A tyrosine on a target helix, with leucine, isoleucine and tryptophan nearby and arginines around the rim, is the landmark of this site. The target is a reverse transcriptase zinc-binding domain-containing protein from Brachypodium distachyon, possibly just one domain of it, and the binder is a nanobody.

Target sequence: MVVGNGSSTLFWEDRWMDGRAISKLAPALYQLISKRTCKSRNVNEALADQRWIRDIRGALGPVALWQYIQIRNLVRDVLLTDAADVLQIWI

Starting nanobody: QVQLQESGGGLVQAGGSLRLSCKASGITFPLNSVTWYRQAPGKERELVALILRSGRAGTVDSVKGRFTISRDNVQNTVYLEMNNLKPEDTAVYYCNADVPGSRPDYWGQGTQVTVSS

In silico complex, binder last:
């Protein structure tokens, strides 16, 4: 996915971070996200007031704690536009 | 601008306890997360514990069961309760805050913890 406004791109499961999904970049952290949230939280919502941080449920083990820091640093620089998201599939 | 001040360090005997504080000023909103790091002389800075805005927290394995991180939203302060301290816990302890809307993380100046045998 090439993200525009982020409204049609799933934060955790769509491949919007350099052709990779956050669920693949941070599997231990992803385990702390409810299934419902994984299937519904879009990028627009997740980045608004850093909502994705509040979606984390449960204690952070050492691996998830480190992955949290990695993802936080990765997404803090993402800038959304008013354009629609565009599907771009990299194989 | 956001400022962090650590306090509560000092000299303590092995087996003793200390409570570190990280007080944030210059803000009226919750921090996204606060992380404690430590650095012993001649070693790399290492992760110790983290607490999220929600209050969910975690520690690294080396301090699990001995250290507890918590937050007080009224005082805008994060605490690191350190129990059963060991000489290997000797380090300068730093807090680091992830502030909403800010690119660089904020760091405190550090507080020395020295655990004697």
């Amino acid at each position: 996915m090439v993200v525009g406004n982020g409204s049609s791109t799933l934060f955790w499961e769509d491949r919007w971070m350099d052709g990779r999904a956050i669920s693949k970049l941070a599997p231990a952290l992803y385990q702390l996200i409810s299934k419902r949230t994984c299937k519904s939280r879009n990028v627009n919502e997740a980045l608004a007031d850093q909502r994705w941080i509040r979606d984390i449920r449960g204690a952070l083990g050492p691996v998830a704690l480190w992955q949290y820091i990695q993802i936080r640093n990765l997404v803090r620089d993402v800038l959304l536009t008013d354009a629609a998201d565009v599907l771009q599939i990299w194989i | 601008q956001v400022q962090l001040q650590e306090s509560g360090g000092g000299l303590v005997q092995a087996g003793g306890s200390l409570r570190l504080s990280c007080k944030a000023s210059g803000i009226t909103f919750p921090l996204n997360s606060v992380t404690w790091y430590r650095q012993a002389p001649g070693k790399e800075r290492e992760l110790v514990a983290l607490i999220l805005r929600s209050g969910r927290a975690g520690t690294v394995d080396s301090v699990k069961g001995r250290f507890t991180i918590s937050r007080d939203n009224v005082q805008n302060t994060v605490y690191l309760e350190m129990n059963n301290l060991k000489p290997e816990d000797t380090a300068v302890y730093y807090c680091n805050a992830d502030v909403p809307g800010s690119r660089p993380d904020y760091w405190g100046q550090g507080t020395q913890v020295t655990v004697s045998s």

Every structure and binding effect here comes from computation, not measurement, and may be mistaken. Numbering runs sequentially along each chain, without an antibody scheme. Each variant is built on and compared with the parent, the best design so far.

That tyrosine is the target's Tyr68. At the start it meets the binder's Ser33 from CDR1 and Leu50 and Leu52 from CDR2, while the binder's framework Leu47 lies against target Leu65, Trp66 and Ile69.

## Variant 1

Q: The binder's Asn32 rests against target Ile53, its Ala57 shares a backbone hydrogen bond with target Leu60, and its Pro104 in CDR3 grazes target Arg76. Is N32D+A57I+P104S good or bad for binding?

A: Bad, by prediction. The variant cannot be placed reliably on the target. A charge beside a hydrophobic residue or a branched side chain at the backbone pairing could be responsible, but the mutations are not separated.

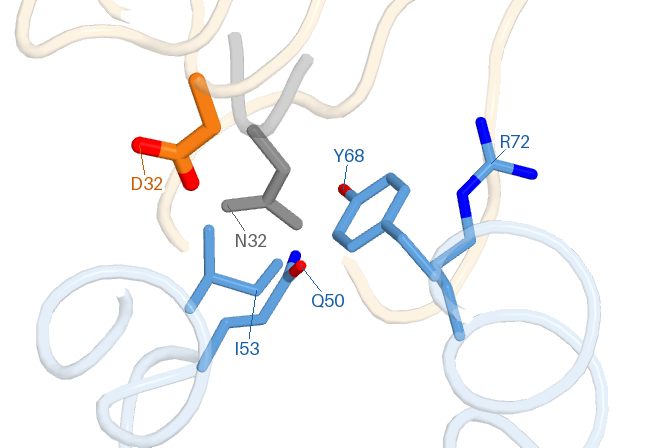
N32D near target Gln50, Ile53, Tyr68 and Arg72, with the old side chain gray, the new one orange and target residues blue. Throughout, dashed lines are the polar contacts of just the one model drawn; the text follows the consensus of the predictions, so the two can differ.

## Variant 2

Q: The binder's Arg103 in CDR3 forms a salt bridge with target Asp77. Its backbone hydrogen-bonds to target Arg76, whose like charge sits close by. Is R103D an upgrade?

A: No, a predicted downgrade, with no dependable binding position. Aspartate might seem to suit target Arg76, but it probably gives up the pairing with Asp77 and faces that acid with another.

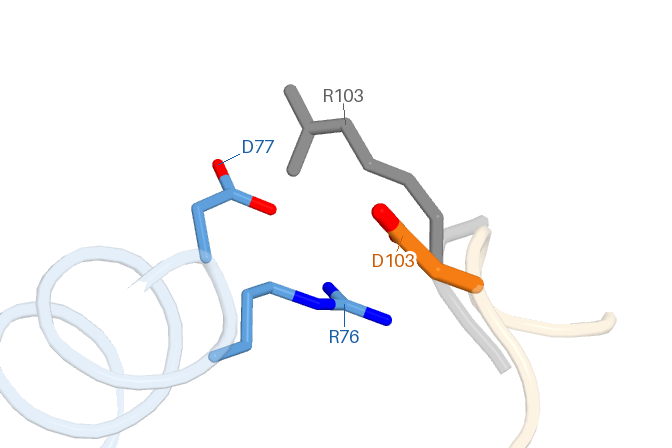
R103D laid onto the parent's pose, beside target Arg76 and Asp77.

## Variant 3

Q: The binder's Leu50 contacts target Leu65, Tyr68 and Ile69; its Leu52 contacts target Ile53, Ile56, Leu60 and Tyr68; and its Ala57 pairs with the target backbone. Is L50F+L52R+A57G a poorer binder than the parent?

A: Yes, it is modelled as poorer, and its placement is uncertain. Arginine in so hydrophobic a patch is a natural suspect, though the bulkier phenylalanine or floppier glycine may contribute.

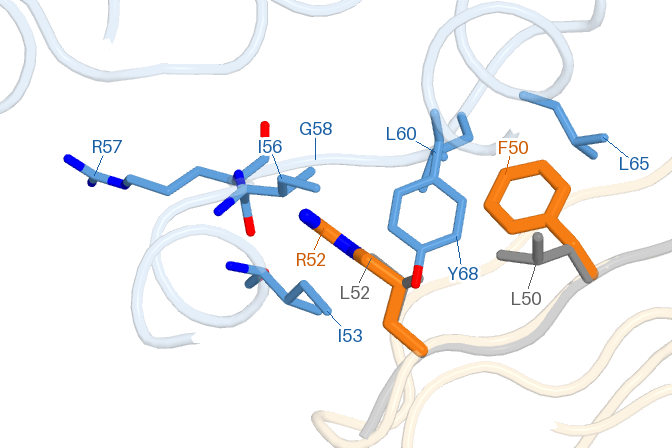
L52R and L50F laid onto the parent's pose, among target Ile53, Ile56, Leu60, Leu65 and Tyr68.

## Variant 4

Q: The binder's Arg53 in CDR2 pairs with target Asp49 but lies near target Arg54. In CDR3, Arg103 and Asp105 form salt bridges with target Asp77 and Arg76 respectively. Is R53K+R103D+D105S worth making?

A: Probably not; binding is predicted to fall, and no trustworthy complex emerges. R103D is already unfavorable alone, so this says little about the other two mutations.

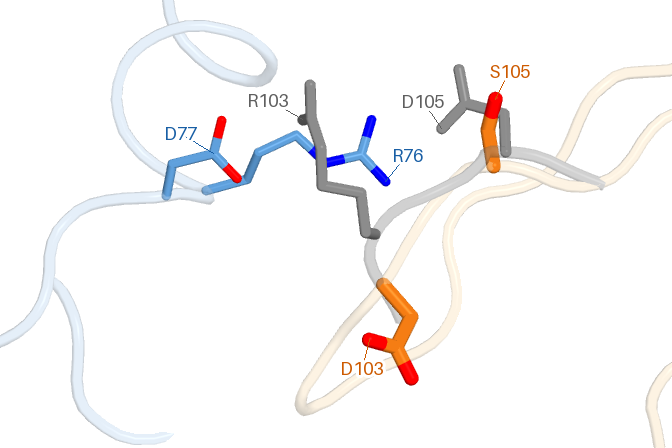
R103D and D105S laid onto the parent's pose, beside target Arg76 and Asp77.

## Variant 5

Q: The binder's Arg103 lies between an opposite charge, target Asp77, and a like one, target Arg76. With neutral glutamine there, does R103Q bind more tightly than the parent?

A: No; computed binding is weaker, and the docking is unreliable. Since both neutral and acidic replacements suffer, arginine's reach and positive charge probably help in this parent.

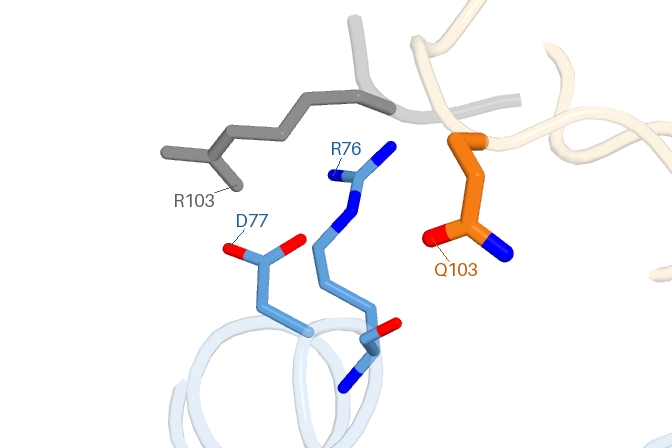
R103Q beside target Arg76 and Asp77.

## Variant 6

Q: The binder's Pro104 in CDR3 only brushes target Arg76. Does P104K cost anything in binding?

A: No, it brings a large predicted gain and becomes the parent. Lys104 has no lasting contact with the target, while the binder's Arg53 loses its salt bridge to target Asp49 and its Arg56 loses a hydrogen bond to target Ile56. The contacts do not explain the gain. Removing proline's backbone constraint may let CDR3 settle differently.

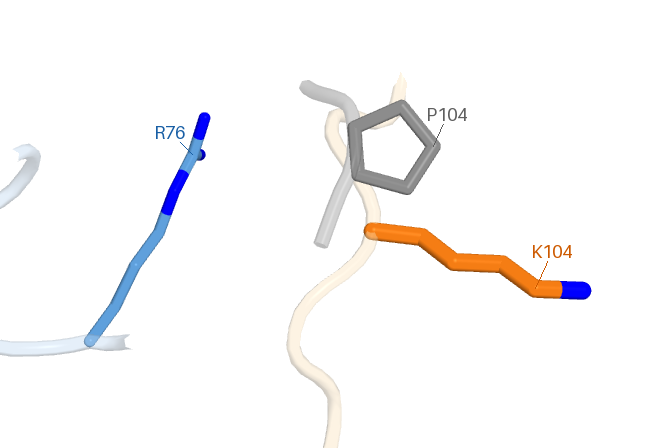
P104K near target Arg76.

## Variant 7

Q: The binder's Gly58 in CDR2 skims target Leu60 and Leu65. In CDR3, Ser102 has no regular partner, and Asp105 now bridges to target Arg72 and Arg76. Is G58N+S102R+D105N good or bad for binding?

A: Bad, with a large predicted loss. Asn58 hydrogen-bonds to the backbone of target Leu60, Arg102's backbone bonds to target Gln50, and Asn105 merely leans on target Arg72. The binder's Ala57 loses its backbone pairing with target Leu60, so the new bonds may come at the price of CDR2's alignment. No single mutation can be blamed.

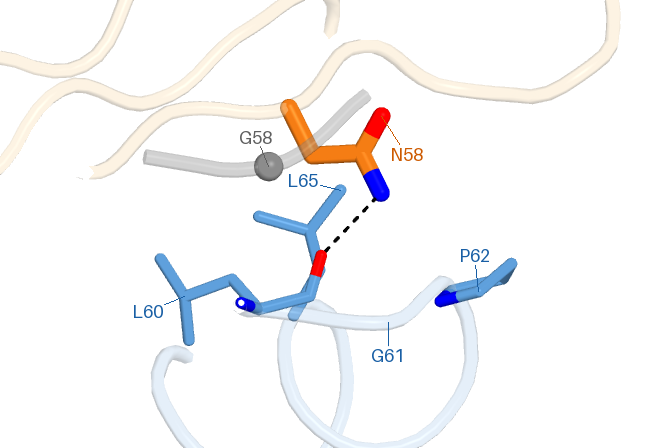
G58N beside target Leu60, Gly61, Pro62 and Leu65.

## Variant 8

Q: The binder's Ser33 touches and hydrogen-bonds to target Tyr68, and its Leu50 lies against target Leu65 and Tyr68. Is S33R+L50N an upgrade?

A: No, a steep downgrade in prediction, without a credible binding position. Arginine may crowd the tyrosine, and asparagine is a polar substitute on a greasy surface. Either could be enough.

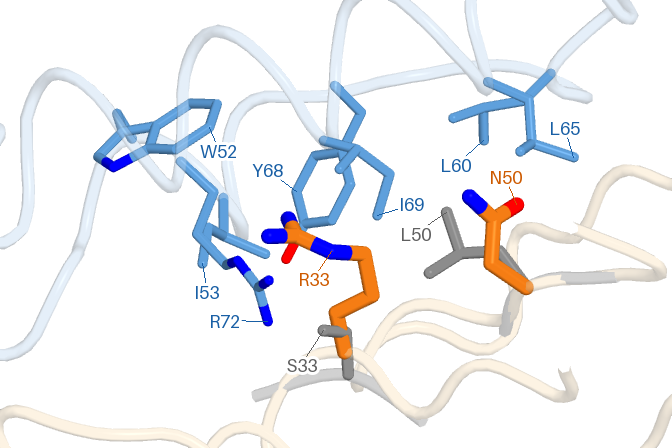
S33R and L50N laid onto the parent's pose, near target Ile53, Leu65, Tyr68 and Arg72.

## Variant 9

Q: In CDR2, the binder's Arg53 sits near the like charge of target Arg54, and its Arg56 rests on target Arg57 and Gly58. Is R53W+R56S a poorer binder than the parent?

A: No, it is predicted to be better, and both mutations carry forward. Trp53 lies against target Arg54, and Ser56 hydrogen-bonds to the backbone of target Ile56 and Gly58. The binder's Asn32 also gains bonds to target Asp49 and Arg54. Shedding positive charge beside an arginine-rich loop plausibly helps, and aromatic rings suit arginine, but the credit stays shared.

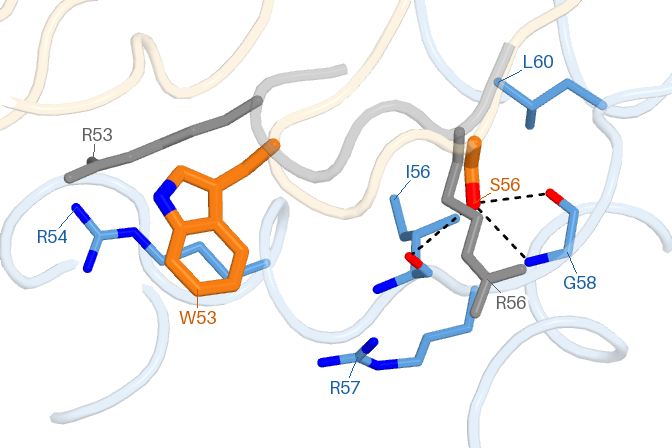
R56S and R53W beside target Arg54, Ile56, Arg57 and Gly58.

## Variant 10

Q: The binder's Asp105 holds salt bridges with target Arg72 and Arg76. Is D105S worth making?

A: Not for binding; no real change is expected, and the parent stays. Ser105 hardly reaches either arginine, while the backbones of the binder's Val99 and Ser102 gain hydrogen bonds to target Gln50. These may compensate, or the salt bridges may be worth little where water competes.

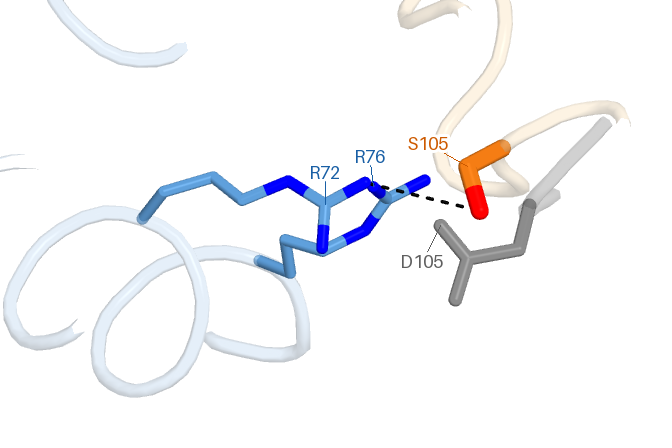
D105S beside target Arg72 and Arg76.

## Variant 11

Q: The binder's Gly101 in CDR3 hydrogen-bonds through its backbone to target Asp49. Does G101N bind more tightly than the parent?

A: No, modelled binding is essentially unchanged, so glycine stays. Asn101 only grazes target Asp49, but the binder's Asp98, Val99 and Ser102 pick up contacts with target Gln50. The loop seems able to trade one foothold for another.

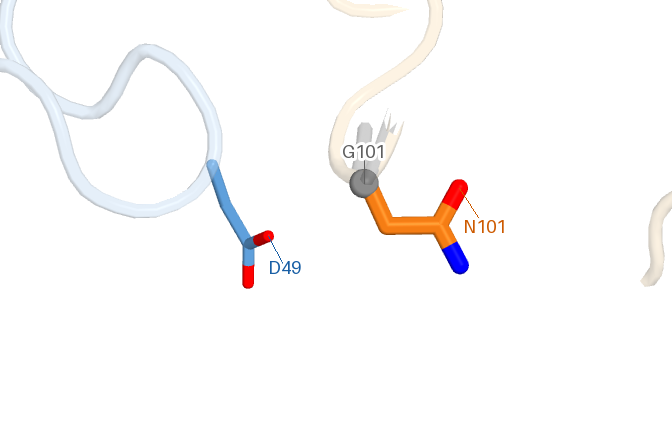
G101N beside target Asp49.

## Variant 12

Q: The binder's Ser54 in CDR2 hydrogen-bonds to the backbone of target Ile56 and touches target Arg57. Does S54V cost anything in binding?

A: Yes, binding is predicted to drop. Val54 makes only glancing contact with target Arg54 and Ile56, and a new backbone bond from the binder's Arg103 to target Arg76 does not make up for it. Valine has no hydroxyl, so the lost hydrogen bond is the likely cause.

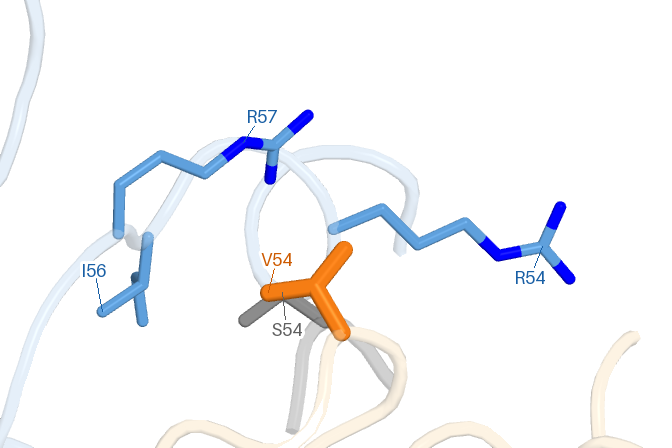
S54V beside target Arg54, Ile56 and Arg57.

## Variant 13

Q: In CDR1, the binder's Phe29 has no consistent target contact, while its Asn32 touches target Ile53 and hydrogen-bonds to target Arg54 and the Asp49 backbone. The binder's Asp105 pairs with target Arg72 and Arg76. Is F29E+N32Y+D105S good or bad for binding?

A: Good, by prediction, and all three mutations enter the parent. Tyr32 hydrogen-bonds to target Asp49 and spreads across Asp49, Gln50 and Arg54. Glu29 stays out of contact, Ser105 just brushes target Arg72, and the binder's Val99 and Ser102 gain backbone bonds to target Gln50. With D105S neutral alone, tyrosine's broad ring and hydroxyl are the likeliest explanation, though N32Y is not isolated.

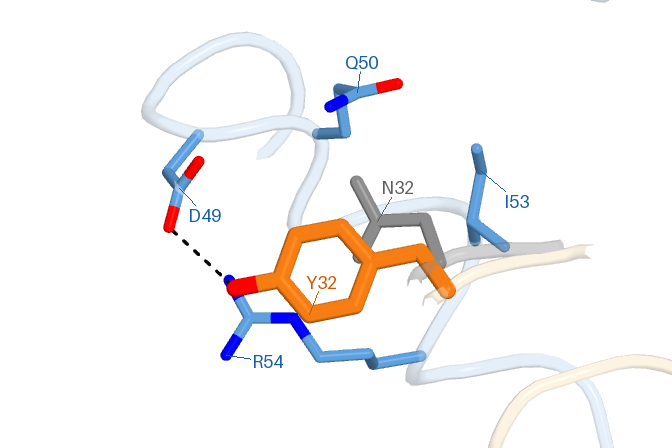
N32Y among target Asp49, Gln50, Ile53 and Arg54.

## Variant 14

Q: The binder's Leu50 contacts target Leu60, Leu65 and Tyr68. Its Ser56 bonds to the backbone of target Ile56 and Gly58, and its own Gly58 skims target Leu60 and Leu65. Is L50D+S56A+G58Q an upgrade?

A: No, a severe predicted downgrade, with no reliable complex. Burying an acid among leucines, removing a bonding hydroxyl and adding bulk in place of glycine could each hurt.

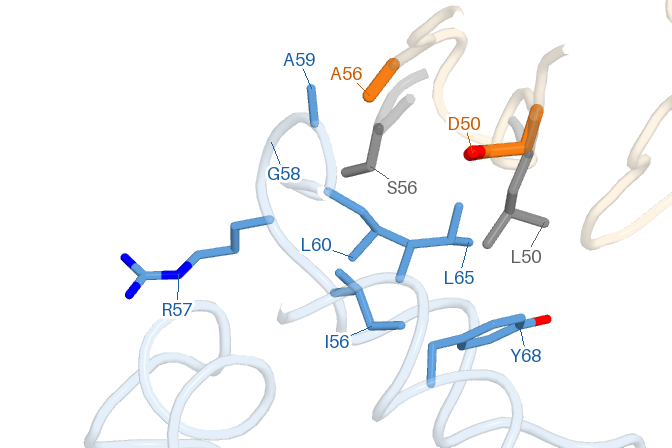
S56A and L50D near target Ile56, Gly58, Leu60, Leu65 and Tyr68.

## Variant 15

Q: In the parent that now carries Tyr32, the binder's Gly101 still makes its backbone bond to target Asp49. Is G101N a poorer binder in this setting?

A: No, it is computed to be equivalent and is not adopted. This time Asn101 keeps the bond. A backbone contact needs no particular side chain, which may explain the tolerance.

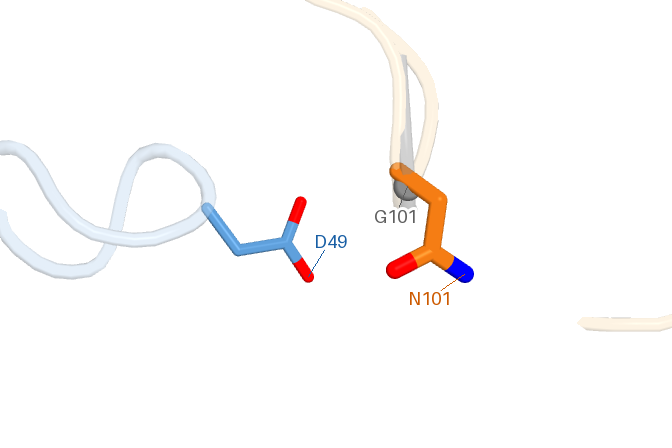
G101N next to target Asp49.

## Variant 16

Q: The binder's Ser56 bonds to the target loop's backbone and touches target Leu60, which the binder's Gly58 also grazes. Its Asp98 in CDR3 forms a salt bridge with target Arg72. Is S56W+G58Y+D98T worth making?

A: Probably not; predicted binding falls sharply, and the nanobody finds no convincing position. Two large rings probably crowd the place where the backbones meet, although the effect of D98T cannot be separated.

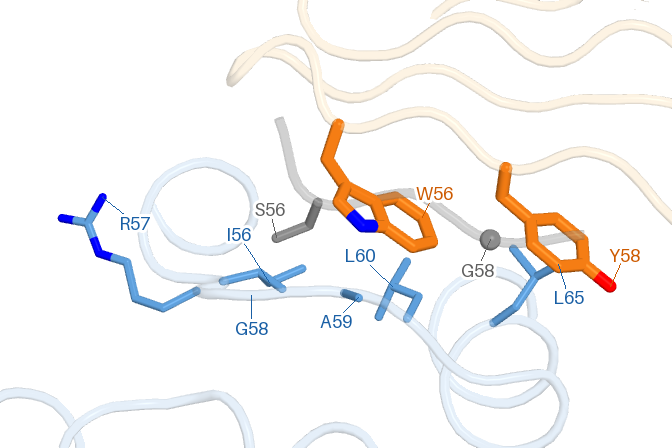
S56W and G58Y near target Ile56, Arg57, Gly58, Leu60 and Leu65.

## Variant 17

Q: The binder's Ser105 makes only faint contact with target Arg72. Does S105R bind more tightly than the parent?

A: No, predicted binding is about level, and serine stays. Arg105 lies along target Arg72 and Arg76 and hydrogen-bonds to target Asn73 and the Arg72 backbone. Repulsion between like charges may cancel those gains, or this position may simply matter little.

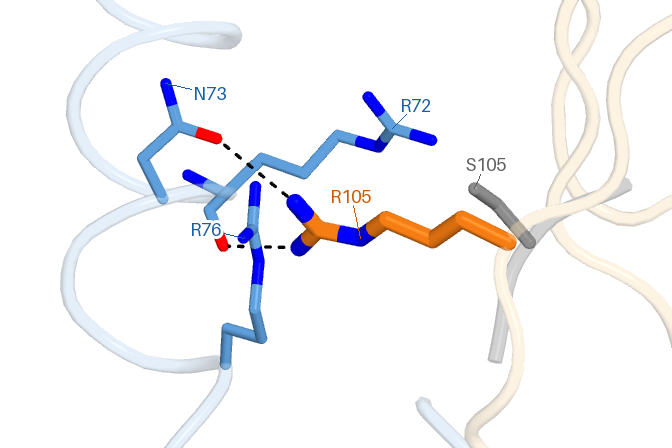
S105R beside target Arg72, Asn73 and Arg76.

## Variant 18

Q: The binder's Ser56 hydrogen-bonds to the backbone of target Ile56 and Gly58. In CDR3, Asn96 grazes target Arg72, and Val99's backbone bonds to target Gln50. Does S56P+N96I+V99T cost anything in binding?

A: Yes, the predicted loss is large. Pro56 touches target Ile56 without the hydrogen bonds, and Ile96 and Thr99 keep no stable contact. The binder's Tyr32 also loses its hold on target Asp49 and Arg54. Proline cannot donate a hydrogen bond and may unseat CDR2, but the other mutations could share the blame.

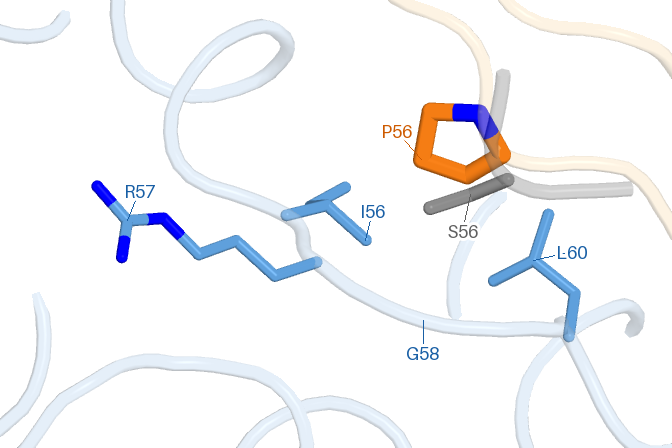
S56P beside target Ile56, Arg57, Gly58 and Leu60.

## Variant 19

Q: The binder's Asp98 rests against target Arg72 and forms a salt bridge with it. Is D98V good or bad for binding?

A: Neither, by prediction, so aspartate stays. Val98 nestles against target Gln50, Ile53 and Arg72, while the binder's Val99 loses its bond to target Gln50. Nonpolar contact apparently stands in for the charge pair.

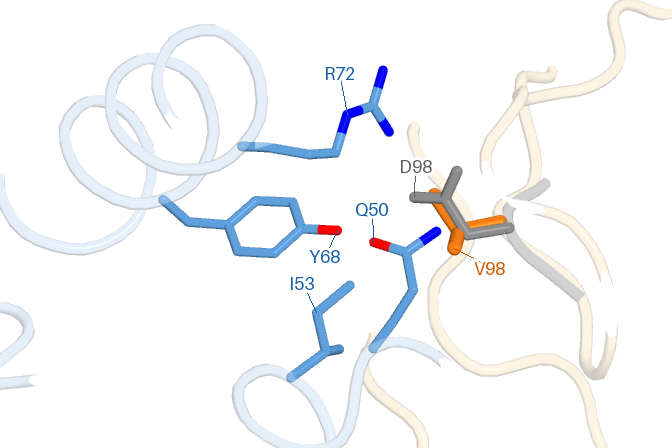
D98V among target Gln50, Ile53, Tyr68 and Arg72.

## What the target asks for

The best design is variant 13, carrying F29E+N32Y+R53W+R56S+P104K+D105S. It is predicted to bind far better than the start, with a confidently modelled interface.

Final nanobody: QVQLQESGGGLVQAGGSLRLSCKASGITEPLYSVTWYRQAPGKERELVALILWSGSAGTVDSVKGRFTISRDNVQNTVYLEMNNLKPEDTAVYYCNADVPGSRKSYWGQGTQVTVSS

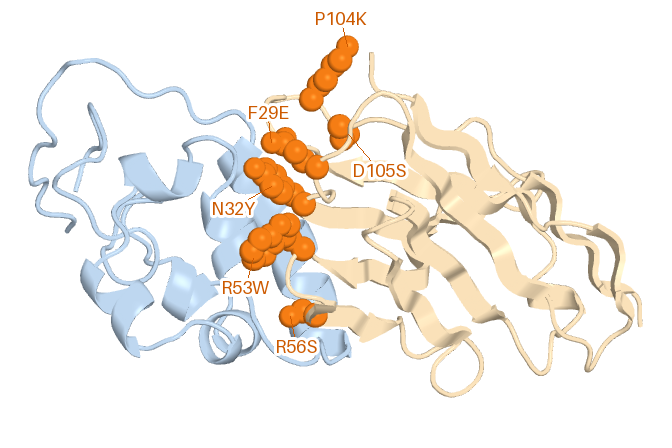
The final complex, with the target pale blue, the binder pale orange and side chains that differ from the start as orange spheres.

The predictions favor a hydrophobic center, with the binder's Leu47, Leu50 and Leu52 covering target Leu60, Leu65, Trp66 and Tyr68. Beside it, they favor small CDR2 residues that meet the backbone of the target loop from Ile56 to Leu60: hydroxyls at binder positions 54 and 56, alanine at 57 and glycine at 58. Near target Asp49, Gln50 and Arg54, the favored designs carry aromatics at binder positions 32 and 53, though neither is tested alone.

In CDR3, the predictions favor lysine over proline at 104, for reasons the contacts leave open, and arginine at 103, tested only in the starting design. Positions 98, 101 and 105 tolerate the single mutations tried, and salt bridges to target Arg72 and Arg76 appear dispensable.

The predictions argue against losing the hydroxyl at binder position 54. On evidence from combined mutations only, they also argue against polar or charged replacements for the central leucines, and against bulk or proline where CDR2 meets the target backbone.